# Mutations in an antibody Fv directed at a bacterial cytoplasmic protein

The target is a cytoplasmic protein from bacteria, and the sequence used may be a single domain of it.

Target sequence: MEPHDICFGLNRQTDEESLAAFLRLFSQPRLLETLIPRLSEEEIHRLVETLTGLMRTHLKEAEYHELFLGDSEHHHH

Starting Fv, heavy and light variable domains: VH: QVQLVQSGAEVKKPGASVKVSCKASGFTDGIYYDHWVRQAPGQRLEWMGWISSNDDETIYDAKFQGRVTITRDTSASTAYMELSSLRSEDTAVYYCARQEIFFLQKVVWGQGTLVTVSS VL: DIVMTQSPDSLAVSLGERATINCKSSQSLLRSSNKLNALAWYQQKPGQPPKLLIYWADNRLSGVPDRFSGSGSGTDFTLTISSLQAEDVAVYYCKQWYNKHTFGGGTKVEIK

This is the structural model for those sequences.
Amino acid sequence: MEPHDICFGLNRQTDEESLAAFLRLFSQPRLLETLIPRLSEEEIHRLVETLTGLMRTHLKEAEYHELFLGDSEHHHH
Amino acid sequence: QVQLVQSGAEVKKPGASVKVSCKASGFTDGIYYDHWVRQAPGQRLEWMGWISSNDDETIYDAKFQGRVTITRDTSASTAYMELSSLRSEDTAVYYCARQEIFFLQKVVWGQGTLVTVSS
Amino acid sequence: DIVMTQSPDSLAVSLGERATINCKSSQSLLRSSNKLNALAWYQQKPGQPPKLLIYWADNRLSGVPDRFSGSGSGTDFTLTISSLQAEDVAVYYCKQWYNKHTFGGGTKVEIK
Repeated sequence: MEPHDICFGLNRQTDEESLAAFLRLFSQPRLLETLIPRLSEEEIHRLVETLTGLMRTHLKEAEYHELFLGDSEHHHH
Repeated sequence: QVQLVQSGAEVKKPGASVKVSCKASGFTDGIYYDHWVRQAPGQRLEWMGWISSNDDETIYDAKFQGRVTITRDTSASTAYMELSSLRSEDTAVYYCARQEIFFLQKVVWGQGTLVTVSS
Repeated sequence: DIVMTQSPDSLAVSLGERATINCKSSQSLLRSSNKLNALAWYQQKPGQPPKLLIYWADNRLSGVPDRFSGSGSGTDFTLTISSLQAEDVAVYYCKQWYNKHTFGGGTKVEIK
């Protein structure tokens, strides 16, 4: 899905595709390098809490380690 | 609850200018487009232009280019539409409408402002 | 600029019967990347702002009765009211947003 085709509220499939495209755009290095230094400490914490909360709610622990941390063989700490 | 509240009706003479305000309340943080649409008595709706809440970029319909100016005051949560060199044909109800960038179905309309241009 | 033409200009339909409104654009409204048509339908009653019924040509907003449906693609679009009710008396507009925004001329729907 191209950036200009992002739309939410149409149907579940389009919402899922739009969210994936939105997150890919948001994660572009030039955007992050520009945006993150401008965020307040509260904004940074709120974003991390939101994203971590979604992973905690919807991923099993092993999936979190494999998919996010890149650690498929270990669960420690 | 979200709402847009427009300034009151105006009576103007030909050649004057009018500036209509549109105050937004209850909206969350986000990127919005504030549209201006008019309707002369018995006529179709006409899109005049919009302003982006993100960077104040404006786009105007060619019919109004050169006569319309759309602006925002972020501190007042208010958008403005100014139409210059008024003619009797500019007599219409002027609406503002707010649309969220990625939720095209989420559109909120102001109540409309009657502008009457007469001698 | 994109020209939007509606037909008919007015339409009289008996209660409970089907009303069909056509909208034609001077160029395709289909966005190739998402396969959606940048076409909306609005309802307007006297003294009120327009009310959005249908967006992306065939997607009915929450709260809009099931008797309203949109169809079509490219340059030819249709709004159908499957069983006209008294409260459906209004003017109906199509609007494109493929490039800028343009409303059609409107179709007045009345009870026969």

The site lies mainly at the target's N-terminus. Met1, Glu2 and the stretch from Ile6 to Asn11 are in loops, while Pro3, Asp5 and Phe22 are in helices.

All structures and binding effects are computed predictions, so experiments might show something different. Each mutant is built on and compared with the reference, the best design up to that point. Residues are numbered sequentially along each chain, not by an antibody scheme.

## Light-chain surface and heavy-chain CDR-H3

The first mutant carries light S33D in CDR-L1, exchanging a small hydroxyl side chain for a carboxylate. The starting Fv cannot be placed reliably on the target, so light Ser33 has no assignable partner. The predicted verdict on S33D is reduced binding. The mutant's position is also uncertain, leaving no contacts to explain the loss, and serine stays.

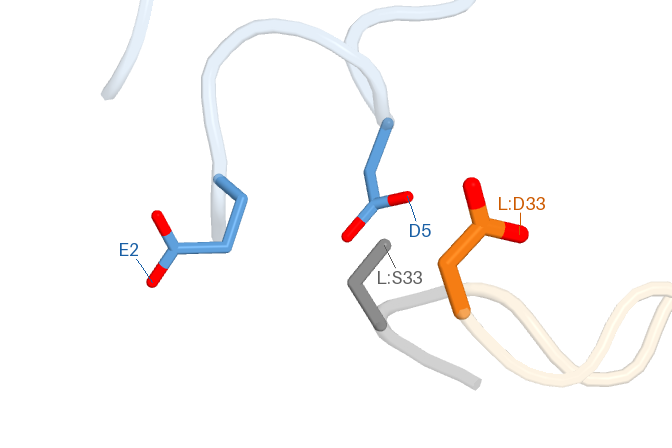
Light S33D near target Glu2 and Asp5, with the old side chain in gray, the new one in orange and target residues in blue. Each close-up shows one of several predicted models, with close polar atoms joined by dashes; the text follows the consensus of the predictions, so the two can differ.

The next mutant pairs heavy Q105T in CDR-H3 with light Y55Q in the framework, shortening one side chain and removing the ring of another. Neither original residue has defined contacts. Benchmarked against the reference, this mutant ranks lower for predicted binding. No dependable binding mode emerges, and the two effects cannot be separated. Both mutations are dropped.

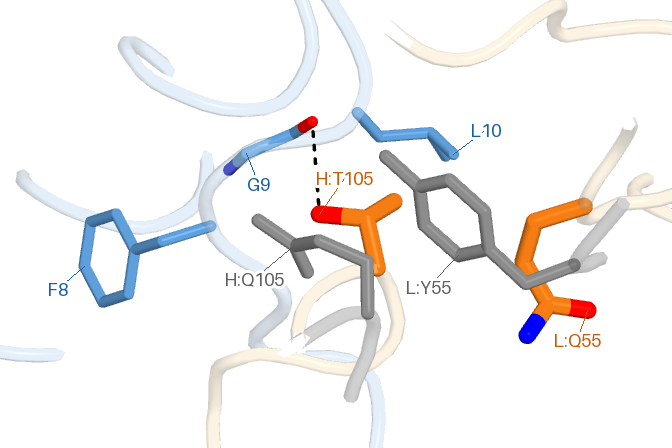
Heavy Q105T and light Y55Q with target Phe8, Gly9 and Leu10.

Heavy F103L in CDR-H3 is combined with light R31Y in CDR-L1, again at positions without assigned partners. Introduced into the reference, the pair produces a computed loss in binding. The heavy chain gives up an aromatic ring and the light chain a positive charge, but the complex remains too uncertain to show which matters. The reference is unchanged.

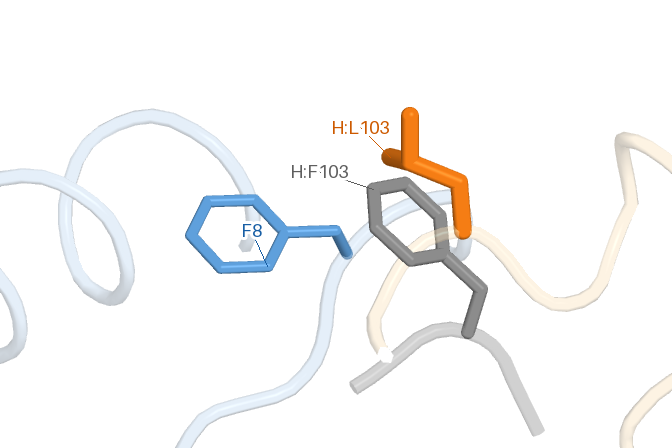
Heavy F103L beside target Phe8.

Heavy Q105L replaces the CDR-H3 glutamine, whose contacts are still undefined, with a nonpolar side chain of similar size. The computed call is worse binding. The Fv still finds no reliable placement, which suggests that hydrophobicity here is not enough in the starting loop. Leucine is not kept.

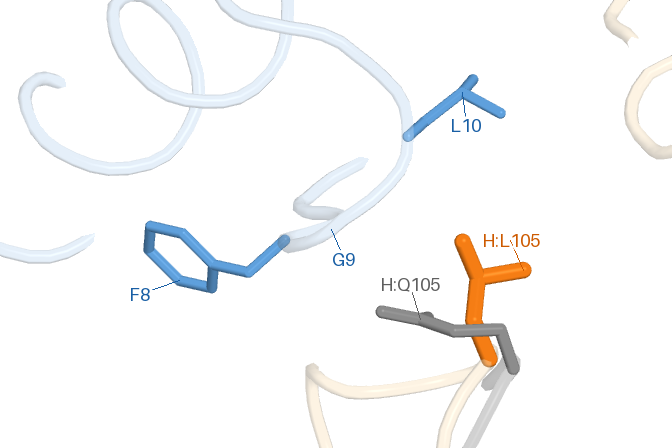
Heavy Q105L with target Phe8, Gly9 and Leu10.

In CDR-L2, light N59T puts a β-branched threonine in place of an asparagine with no assigned contacts. It leaves the modelled hold on the target looser than that of the reference. There is no trustworthy structure to explain this, and the starting design remains the reference.

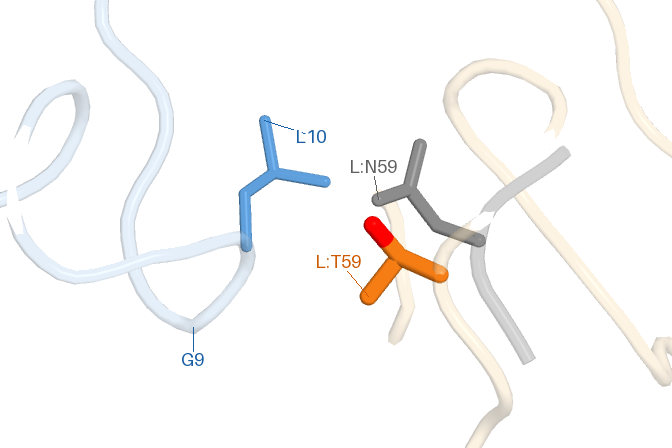
Light N59T near target Gly9 and Leu10.

Heavy F103Y and L104P alter adjacent CDR-H3 residues, neither with a defined partner, adding a hydroxyl to the first and constraining the backbone at the second. The model indicates improved binding, and the double mutant becomes the reference. The Fv now adopts a defined position, with heavy Tyr103 against target Phe8 and heavy Pro104 against target Cys7. Proline may hold the loop in a suitable shape, and tyrosine may suit a partly exposed position, but neither mutation is tested alone.

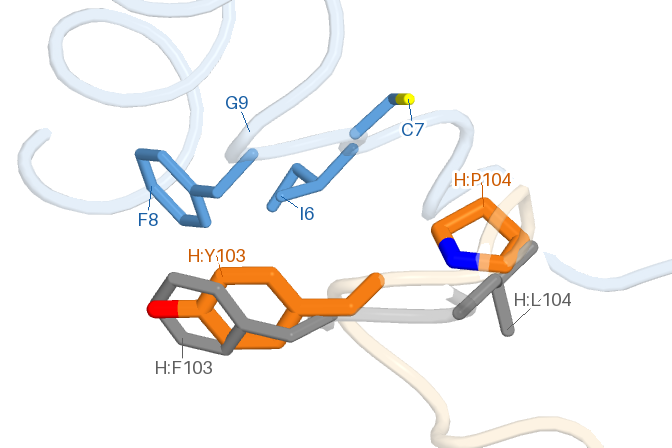
Heavy F103Y and L104P with target Ile6, Cys7, Phe8 and Gly9.

## The surface around target Leu10

Light Y55R replaces the framework tyrosine, which in the reference rests against target Cys7 and Leu10. The predicted verdict is greatly reduced binding, and tyrosine is retained. With arginine, the Fv can no longer be placed with confidence. A flexible, charged side chain is probably a poor substitute for a broad ring over these nonpolar residues.

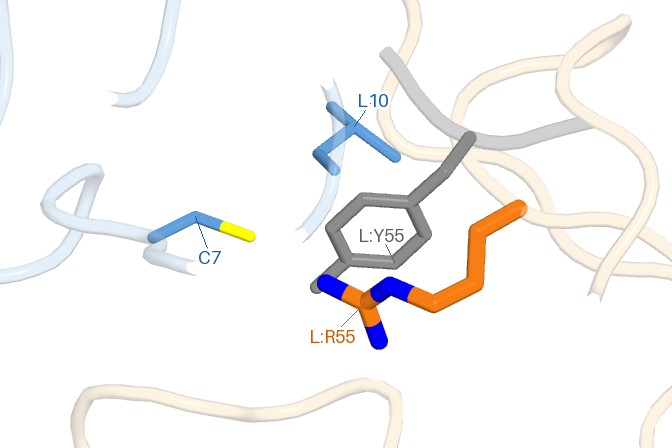
Light Y55R beside target Cys7 and Leu10.

Heavy Q105I removes a glutamine that hydrogen-bonds to the backbone of target Phe8 and Gly9 and lies against Leu10. Compared with the reference, the mutant ranks higher for predicted binding and is carried forward. Heavy Ile105 gives up the hydrogen bonds and fits against target Gly9 and Leu10, while light Ser33 gains a contact with target Glu2. Nonpolar packing plausibly outweighs bonds that must compete with water. The earlier loss with leucine could reflect its different branching or the loop's lack of Tyr103 and Pro104 at that stage.

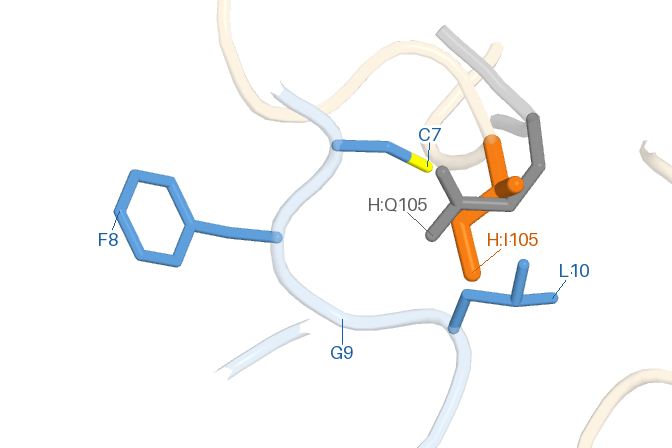
Heavy Q105I with target Cys7, Phe8, Gly9 and Leu10.

## CDR-H3 and CDR-L2 along the target loop

Heavy Y103R exchanges the ring lying against target Phe8 for a long, positively charged side chain. Introduced into the reference, it produces essentially no net change in computed binding, so tyrosine stays. Heavy Arg103 also contacts Phe8. Its flat guanidinium group can stack on aromatic rings, which may let it stand in for tyrosine.

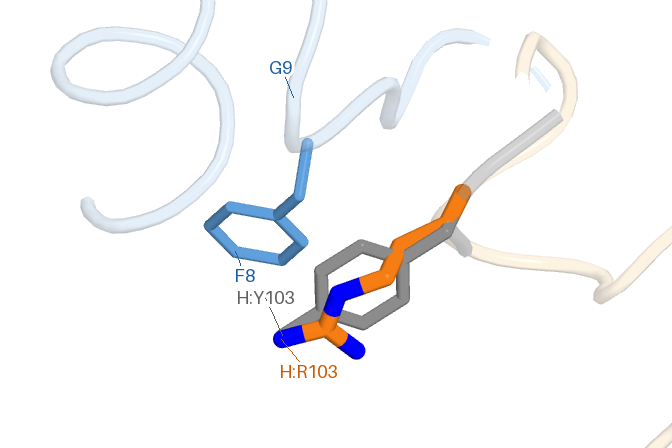
Heavy Y103R beside target Phe8 and Gly9.

Heavy F102W enlarges a residue that nestles among target Ile6, Phe8 and Phe22 and shares a backbone-to-backbone hydrogen bond with Phe8. The computed call is no appreciable difference, and phenylalanine is kept. Heavy Trp102 preserves these interactions, although light Ser33 loses its contact with target Glu2. The hydrophobic patch appears to accept a larger ring without rewarding it.

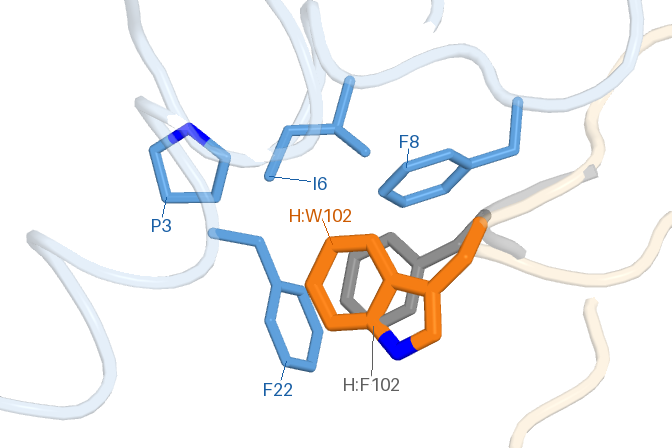
Heavy F102W among target Pro3, Ile6, Phe8 and Phe22.

Heavy P104R replaces the proline that sits against target Cys7. The mutation loosens the predicted hold on the target and is discarded. Heavy Arg104 nevertheless keeps the Cys7 contact, reaches target His4 and hydrogen-bonds to its backbone. The contacts alone therefore do not explain the loss. One possibility is that proline's restraint on the loop is worth more than the added interactions.

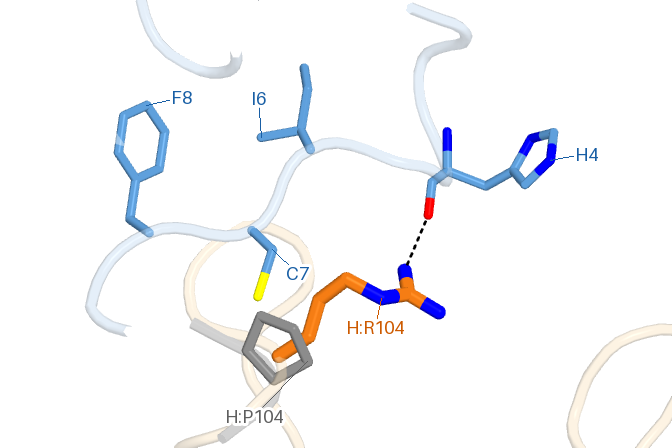
Heavy P104R with target His4, Ile6, Cys7 and Phe8.

Heavy F102L is tested together with light N59Y. Heavy Phe102 occupies the patch formed by target Ile6, Phe8 and Phe22, while light Asn59 touches target Leu10 and hydrogen-bonds to Asn11. The model reports impaired binding, and neither mutation is kept. Heavy Leu102 retains the same partners and the backbone hydrogen bond. Light Tyr59 still meets Leu10 but loses the bond to Asn11, and light Tyr55 loses contact with Leu10. Disturbance of the light-chain surface is a plausible cause, though leucine may also fill the patch less well.

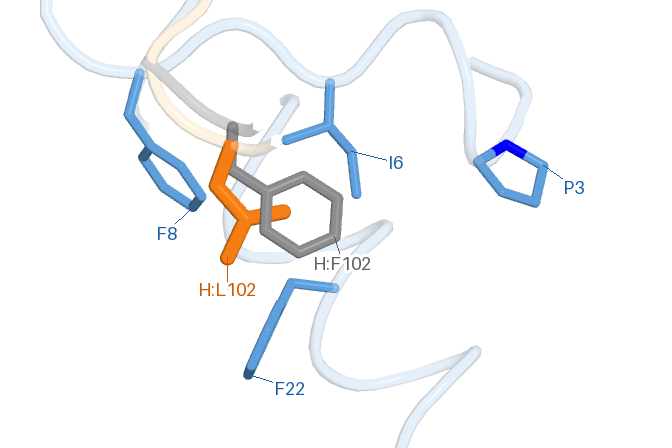
Heavy F102L among target Pro3, Ile6, Phe8 and Phe22.

Heavy I105G removes the side chain that covers target Gly9 and Leu10. The predicted verdict is sharply reduced binding, so isoleucine remains. The mutant has no reliable orientation on the target. Glycine offers no side chain for packing and makes the backbone more flexible, and either effect could undermine the fit of CDR-H3.

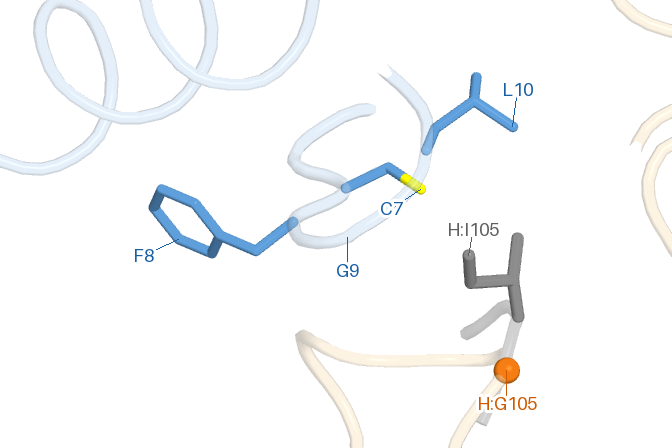
Heavy I105G with target Cys7, Phe8, Gly9 and Leu10.

## The region around target His4 and Asp5

Light R31K changes the CDR-L1 arginine that forms a salt bridge with target Asp5, while preserving its charge. Set against the reference, the mutant ranks higher for predicted binding and replaces it. Light Lys31 makes the same salt bridge, so the contacts do not account for the gain. Its smaller charged group may simply fit more easily beside the aspartate.

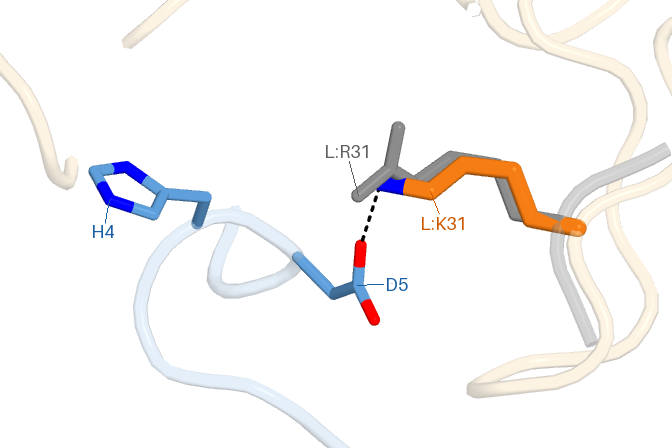
Light R31K beside target His4 and Asp5.

Heavy I31F in CDR-H1 is paired with heavy I101Q in CDR-H3. Ile31 has no persistent contact with the target, and Ile101 only grazes target His4 and Ile6. Added to the reference, the pair produces a computed gain in binding, and both mutations are carried forward. Heavy Phe31 still lacks a steady partner, and heavy Gln101 merely brushes Ile6. The benefit may be indirect, through loop shape or solvent exposure, and cannot be assigned to either mutation.

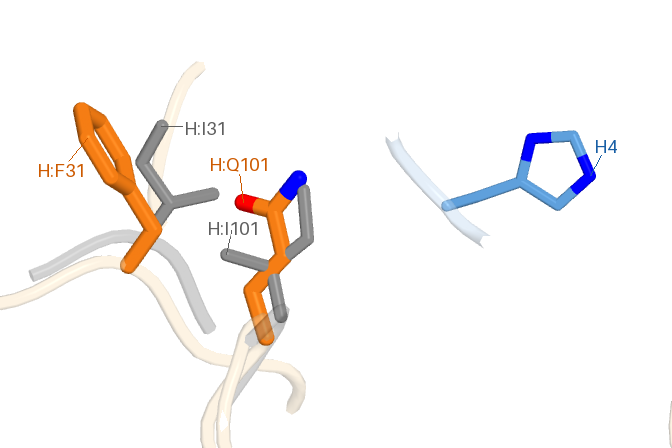
Heavy I101Q and I31F shown with target His4.

## The contact with target Phe8

Heavy Y103M substitutes a flexible thioether side chain for the tyrosine resting on target Phe8. The computed call is worse binding, and tyrosine is retained. Heavy Met103 still touches Phe8, so contact alone seems insufficient. Tyrosine and arginine, which perform alike here, both end in a flat group with polar character, a feature that methionine lacks.

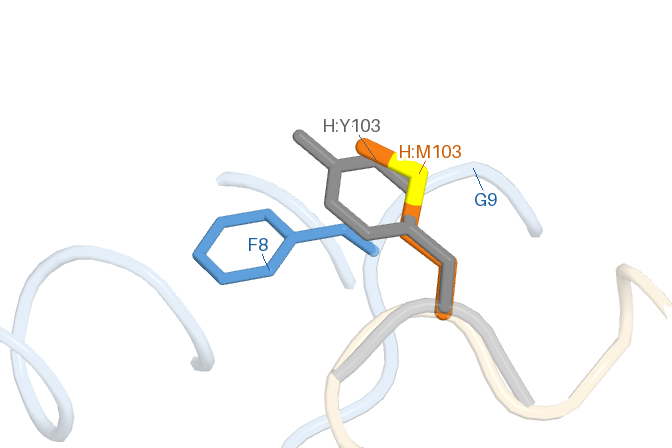
Heavy Y103M beside target Phe8 and Gly9.

## The interface as a whole

The best design carries heavy I31F, I101Q, F103Y, L104P and Q105I together with light R31K. Its predicted binding is far better than that of the starting Fv, although confidence in the modelled interface is only moderate.

Final sequence: VH: QVQLVQSGAEVKKPGASVKVSCKASGFTDGFYYDHWVRQAPGQRLEWMGWISSNDDETIYDAKFQGRVTITRDTSASTAYMELSSLRSEDTAVYYCARQEQFYPIKVVWGQGTLVTVSS VL: DIVMTQSPDSLAVSLGERATINCKSSQSLLKSSNKLNALAWYQQKPGQPPKLLIYWADNRLSGVPDRFSGSGSGTDFTLTISSLQAEDVAVYYCKQWYNKHTFGGGTKVEIK

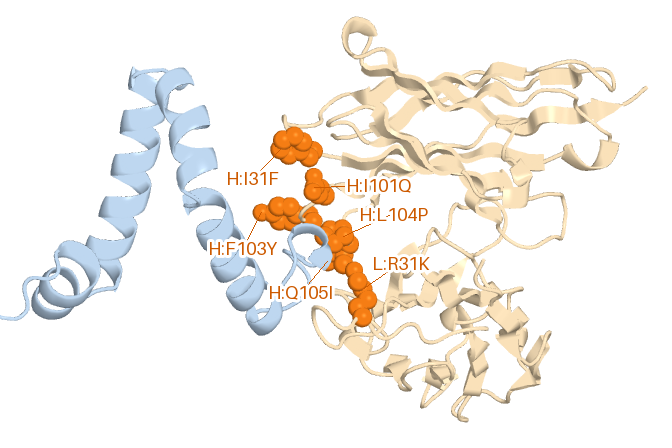
The whole final complex, with the target in pale blue, the binder in pale orange and side chains that differ from the start as orange spheres.

The predictions favor a binder whose CDR-H3 follows the largely nonpolar target loop from Ile6 to Leu10. Heavy position 102 suits phenylalanine or tryptophan against target Ile6, Phe8 and Phe22, with its backbone hydrogen-bonded to Phe8. Heavy 103 suits tyrosine or arginine on Phe8, heavy 104 proline on Cys7, and heavy 105 isoleucine on Gly9 and Leu10. Heavy Phe31 and Gln101 are favored as a pair despite little direct contact.

On the light chain, the predictions favor Lys31 opposite target Asp5, with Ser33 hydrogen-bonding to that aspartate and touching Glu2, and light Asn34 also lying against Asp5. Light Tyr55 supplies a ring over target Cys7 and Leu10, and light Asn59 an amide for target Asn11.

The changes to avoid most are glycine at heavy 105 and arginine at light 55, which bring the largest predicted losses. Methionine at heavy 103 and arginine at heavy 104 are also disfavored, even though they keep or add contacts. In the starting background, the same holds for leucine at heavy 105, threonine at light 59 and aspartate at light 33, which in the final arrangement would put a negative charge beside target Glu2 and Asp5.